# A nanobody against a Corallincola STAS/SEC14 domain-containing protein

The target was a STAS/SEC14 domain-containing protein from Corallincola.

Target sequence: MREHGEFSLTRQGRLLRFRVKGALNLQTVQHSFDAFKQLVAQLGGQTWCCVSDIREWELFTPECLVLAQEINLWCHANGLTHEAVIVSHALMESISKKARPEEHLVATRYFTNEFDANAWLAEANCACSDQTECCAVGG

Starting nanobody, numbered sequentially along its chain: QVQLQESGGGLVQPGGSLRLSCAASGSVSSINRMGWYRQPPGKQREWVATITSKGRTYYADSVKGRFAISRDNAKNTVYLQMNDLKPEDTAVYYCNAVTDRSASWGQGTQVTVSS

A model of the two together, with the target as the first chain:
């Protein structure tokens, strides 16, 4: 029995929240890419931040890893500045770094819980609420 | 905090060249990457080029082969050499720097490519 995995992606202001569960196949990774494109288009060229919760992520195939690296480059090209990655353990952090071959392209930090991730992103001016552009001075 | 100042914009004929500069000051040791975005008239801001703290460079497809980004670490300055300029390159060019705690933008410099 083959698992396809799941993702969810939501946007509130300039902050995107991405959650992954299970073992993703290539089609599911591609669908996540399409979802990012749709939500980022709503930003009108503004920069944005992301919380990526991968605590329930299980496994990438090599093909999925290559596509994930492409998505990472695309996100940078399309305004991603800060990413908080929530992991369940240190091994997952190491695996996640393979999808991000240039750690300095996007400011990325790893956390074990959502509270600390949100706190860091608020410090980086990423926790803008609806109706305000408190983080988008000049951009 | 990081402050950015762009310079080098101007009016140039199609096929010409310009070199943009972006001087960074303040907390410059914390910069993960610097880059250039541009906003064409009536359009959304779009990414142009990026240079990382490790010196790796990335380019948008529309400028690849014509533009070159480089960095002078001693001066904390990033350059964008723009060659074979086209009317489509007309835009306000913005320098950007990202640290762990911020994303900083310059005020922009106008580049106009017109005969």
């Amino acid at each position: 029995m083959r698992e396809h995995g799941e993702f969810s992606l939501t946007r509130q202001g300039r902050l995107l929240r991405f959650r992954v569960k299970g073992a993703l196949n290539l089609q599911t990774v591609q669908h996540s890419f399409d979802a990012f494109k749709q939500l980022v288009a709503q930003l009108g060229g503004q920069t944005w931040c992301c919380v990526s919760d991968i605590r329930e992520w299980e496994l990438f195939t090599p093909e999925c890893l290559v596509l994930a690296q492409e998505i990472n480059l695309w996100c940078h090209a399309n305004g991603l500045t800060h990413e908080a990655v929530i992991v369940s353990h240190a091994l997952m952090e190491s695996i996640s770094k393979k999808a991000r071959p240039e750690e300095h392209l996007v400011a990325t930090r790893y956390f074990t819980n959502e509270f600390d991730a949100n706190a860091w992103l608020a410090e980086a001016n990423c926790a803008c609420s609806d109706q305000t552009e408190c983080c988008a001075v000049g951009g | 905090q990081v402050q950015l100042q762009e310079s080098g914009g101007g009016l140039v004929q199609p096929g010409g060249s310009l070199r943009l500069s972006c001087a960074a000051s303040g907390s410059v040791s914390s910069i993960n990457r610097m880059g250039w975005y541009r906003q064409p008239p009536g359009k959304q801001r779009e990414w142009v080029a990026t240079i990382t703290s490790k010196g790796r460079t990335y380019y948008a497809d529309s400028v690849k082969g014509r533009f070159a980004i480089s960095r002078d670490n001693a001066k904390n300055t990033v350059y964008l050499q723009m060659n074979d300029l086209k009317p489509e390159d007309t835009a306000v060019y913005y320098c950007n720097a990202v640290t762990d705690r911020s994303a900083s933008w310059g005020q922009g410099t106008q580049v106009t490519v017109s005969s």

All structures and binding outcomes here were predicted by computation, and none was measured experimentally.

## CDR1, CDR3 and the target's strands

Trial 1 combined R33K in CDR1 with R101P in CDR3. What the pair did was reduce predicted binding. In the parent, the best design so far, R33 lay against target H76 and L105 and hydrogen-bonded to the target backbone at L80 and L105, while R101 formed a salt bridge with target E123. The variant could not be placed reliably, and either edit may have been responsible.

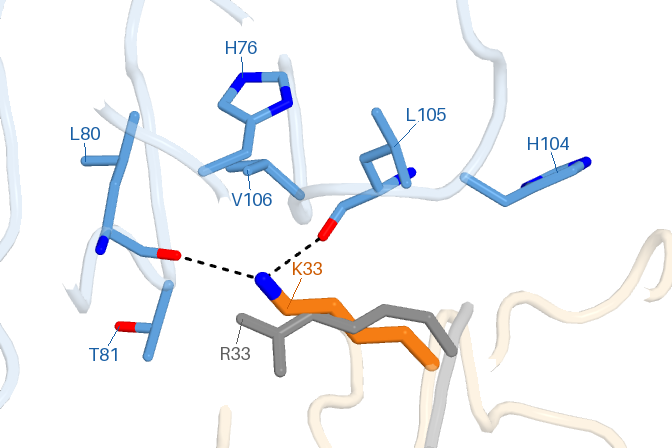
R33K near target H76, L80 and L105, with the old side chain gray, the new one orange and target residues blue. In every panel, a dashed line is a polar contact in that particular model; the text follows the consensus of the predictions, so the two can differ.

For N32I in CDR1, trial 2, predicted binding was much higher. The asparagine had only grazed target H104 and A107, whereas isoleucine settled against both. A branched hydrocarbon probably suited the histidine ring and alanine methyl better than a polar amide did. This variant became the parent.

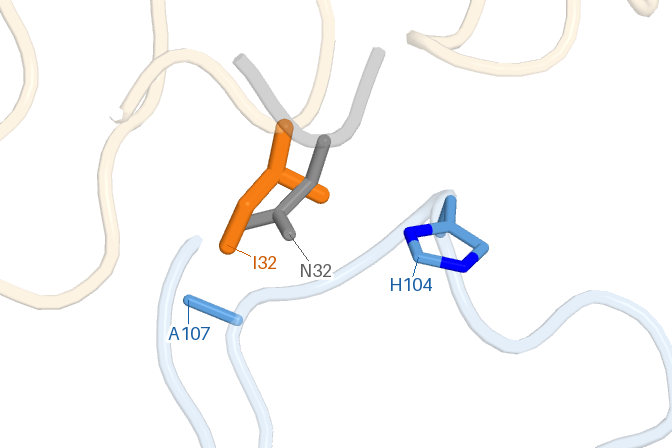
N32I beside target H104 and A107.

Trial 3 paired I32A with T99M in CDR3. Versus the parent, this variant was predicted to be a far weaker binder, and it had no dependable binding geometry. Alanine was probably too short to replace isoleucine against target H104 and A107. However, methionine may also have disturbed the backbone hydrogen bond from binder T99 to target H82.

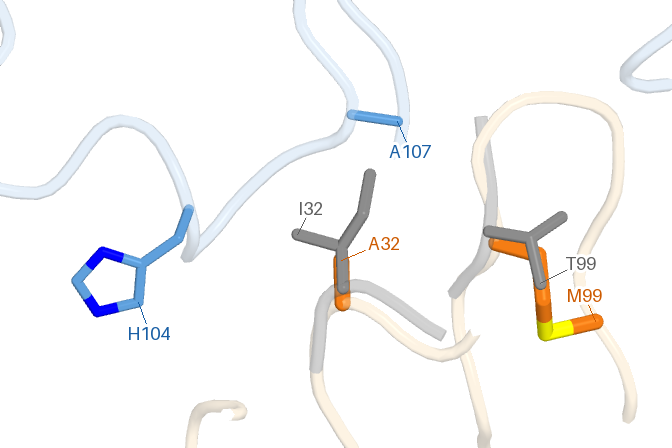
I32A and T99M, with target H104 and A107.

Trial 4 made V98S and T99K in CDR3. What happened to predicted binding was that it fell steeply. Binder V98 had rested on target T81, next to the bond between binder T99 and target H82. Serine would offer less nonpolar surface and lysine would add a charge, but the variant's placement was too uncertain to tell which mattered.

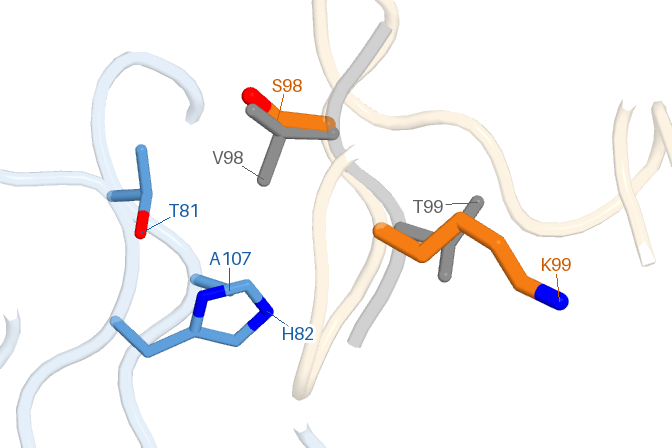
V98S and T99K laid onto the parent's pose, with target T81, H82 and A107.

## CDR2 and CDR3 beside the target's loops and helices

Trial 5 introduced M34T in CDR1 and R56K in CDR2, and the takeaway was that predicted binding improved. Neither residue at binder position 34 made lasting contact with the target. At 56, lysine lay against the acidic target loop residue E102, which arginine had merely brushed, although binder R33 lost a hydrogen bond to target H76. The gain could have come from the lysine or indirectly from the threonine. Both edits were carried forward.

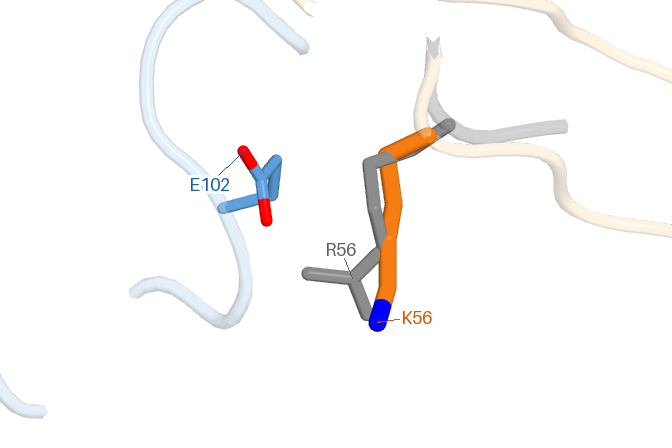
R56K beside target E102.

In trial 6, the consequence of T50S in CDR2 and S102N in CDR3 was a large predicted loss of binding. Serine kept threonine's hydrogen bond to target H76, a helix residue, but lost the packing against it. Binder position 102 remained peripheral. Elsewhere, CDR2 gained contacts with target E103 while losing some with E102 and H104, and binder R33 lost its bond to the target's L80 backbone. The missing methyl group may have mattered, though it was not tested alone.

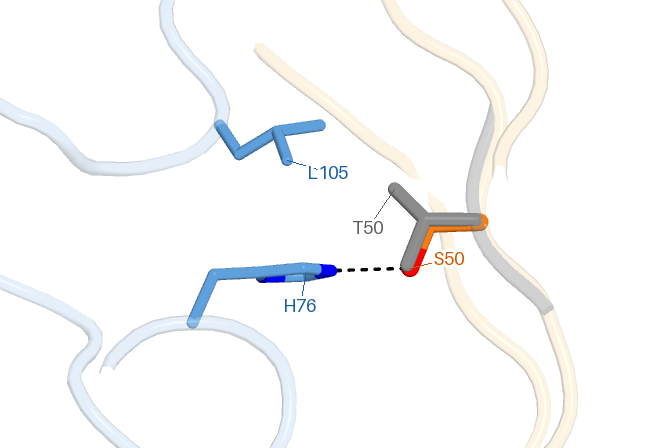
T50S with target H76 and L105.

Trial 7 placed S102P and A103P in CDR3. What these edits did was sharply reduce modelled binding. Binder P102 reached target A124 and N125, and position 103 moved from target T81 to H82. Binder R101 gained a backbone hydrogen bond to target H82, but binder D100 lost its own to target W120. Adjacent prolines restrict a backbone severely and may have imposed a less suitable loop shape.

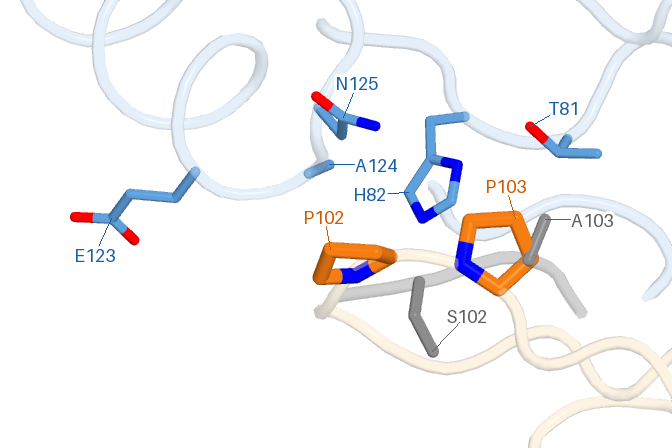
S102P and A103P with target T81, H82, A124 and N125.

For T50V alone, trial 8, computed binding was much lower. Valine resembles threonine in shape but has no hydroxyl. It kept neither the hydrogen bond nor the packing with target H76, and binder framework residue W47 also lost touch with that histidine. Together with trial 6, this suggested that the site used both threonine's hydroxyl and its methyl.

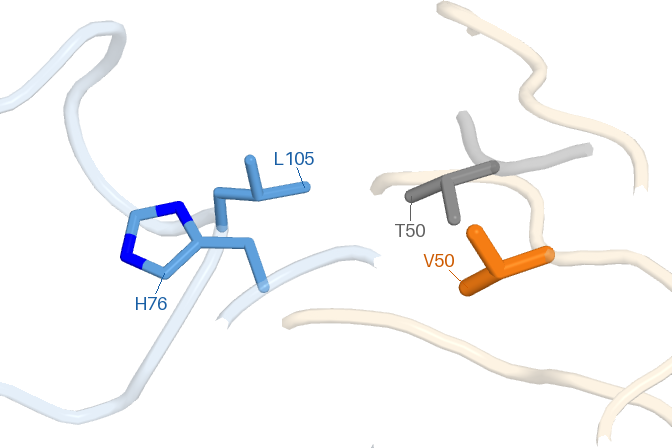
T50V with target H76 and L105.

## Around target T81, H82 and R109

Trial 9 tested V98Y. Against the parent, it was predicted to be much the weaker binder. The compact valine had fitted against target T81, whereas the tyrosine variant yielded no trustworthy arrangement of the complex. An aromatic ring may have been too bulky there.

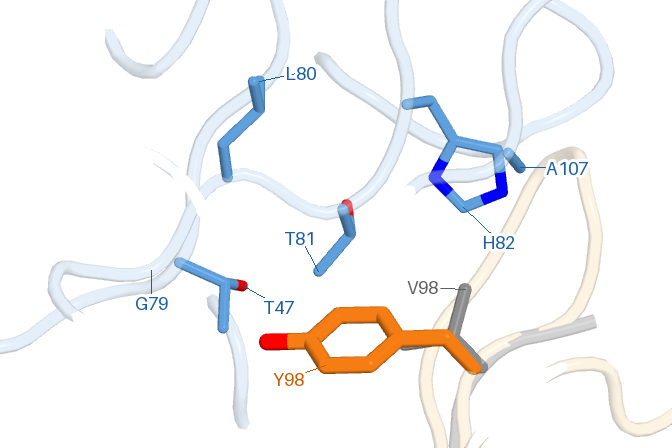
V98Y laid onto the parent's pose, with target T47, T81, H82 and A107.

With A103L, trial 10, predicted binding went down sharply. Alanine had sat against target T81. In the variant the nanobody docked differently, with leucine touching target N78 and forming a backbone-to-backbone hydrogen bond with target G45. The original arrangement perhaps could not accommodate a larger nonpolar side chain here.

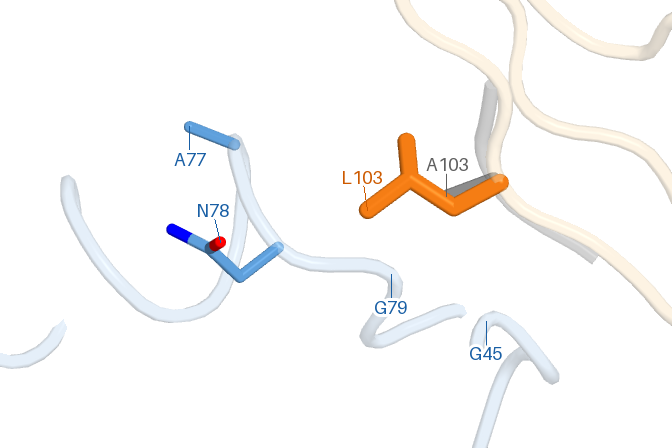
A103L with the old binder laid onto the new pose, showing target G45, A77, N78 and G79.

Trial 11 joined T50N with A103P, and the upshot was that modelled binding deteriorated greatly. The parent's residues had engaged target H76 and T81, respectively, but no reliable contacts could be assigned to their replacements. Asparagine may have fitted the histidine poorly, proline may have distorted CDR3, or both.

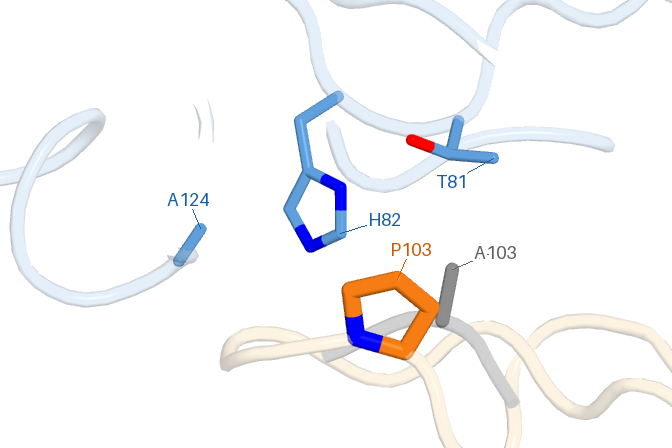
A103P with target T81, H82 and A124.

In trial 12, the consequence of D100L in CDR3 was a large loss in expected affinity. Aspartate had formed a salt bridge with target R109 and backbone hydrogen bonds to target H82 and W120. Leucine lay against R109 and kept the W120 bond, but the salt bridge and the H82 bond disappeared. Nonpolar contact apparently could not replace them.

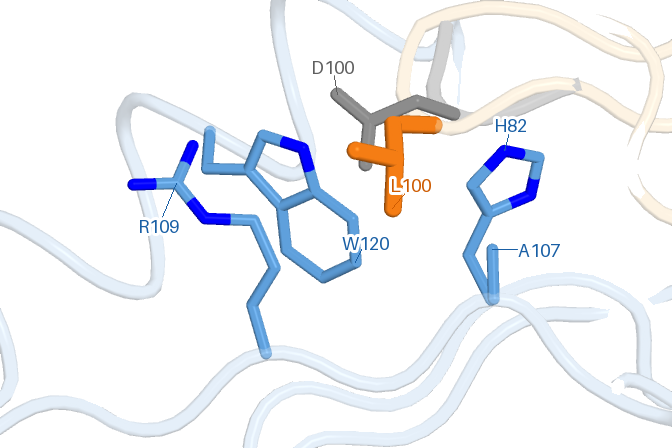
D100L with target H82, A107, R109 and W120.

## CDR1 and the returning stretch of CDR3

Trial 13 combined I32L with A103P. What the combination did was greatly reduce predicted binding. Binder I32 had covered target H104 and A107, and binder A103 had met target T81, but the variant found no convincing position. Every variant containing P103 had fared poorly, which cast suspicion on the proline without isolating it.

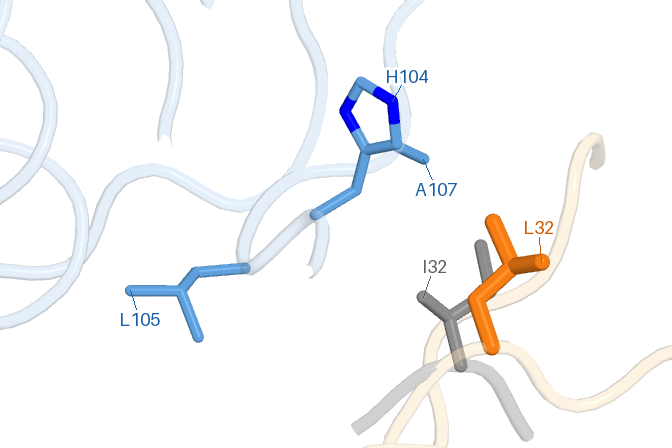
I32L with target H104, L105 and A107.

For I32L with A103N, trial 14, predicted binding was higher. Leucine preserved the packing against target H104 and A107, while asparagine exchanged alanine's contact with target T81 for a hydrogen bond to target loop residue T47. Binder R33 now touched T81, and binder K54 left target H104 for a salt bridge with target E103. The contrast with trial 13 favored asparagine over proline, perhaps for its hydrogen bonding and freer backbone, but neither edit alone could be credited with the gain over the parent. Both were kept.

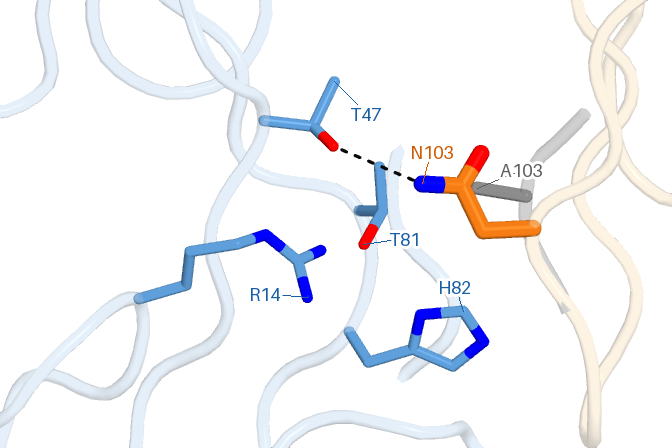
A103N with target R14, T47, T81 and H82.

Trial 15 made D100A and S102R. Versus the new parent, the variant was expected to bind far more weakly, and its position on the target was unresolved. Binder D100 had engaged target R109 and W120, while S102 had scarcely reached target H82. Removing the carboxylate probably hurt, as trial 12 suggested, and an extra positive charge near R109 may have added to the cost.

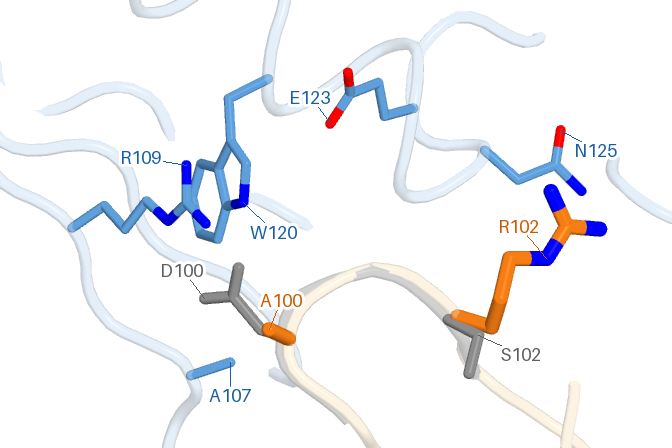
D100A and S102R laid onto the parent's pose, with target R109, W120 and E123.

## The interface as a whole

The best design came from trial 14. It carried N32L, M34T, R56K and A103N relative to the start and was predicted to bind far better, with a confidently modelled interface.

Final sequence: QVQLQESGGGLVQPGGSLRLSCAASGSVSSILRTGWYRQPPGKQREWVATITSKGKTYYADSVKGRFAISRDNAKNTVYLQMNDLKPEDTAVYYCNAVTDRSNSWGQGTQVTVSS

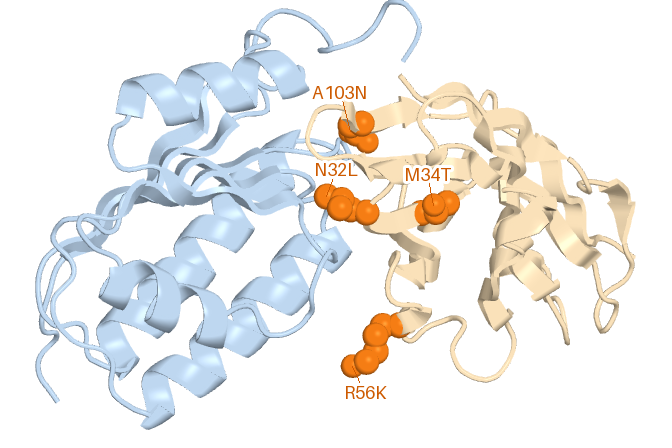
The whole final complex, with the target pale blue, the binder pale orange and side chains that differ from the start as orange spheres.

The predictions favored a branched hydrophobic residue, isoleucine or leucine, at binder position 32 against target H104 and A107. They also favored threonine at 50 for target H76, a compact valine at 98 for target T81, and aspartate at 100 opposite target R109. With less direct support, they favored arginine at 33 to bond to the target backbone, lysines at 54 and 56 facing target E103 and E102, and asparagine at 103 reaching target T47.

The clearest things to avoid, by these predictions, were nonpolar replacements at 50 or 100, a large aromatic at 98 and leucine at 103. Prolines at 101 to 103 and replacements of binder T99 also accompanied weaker predicted binding, although always alongside another edit.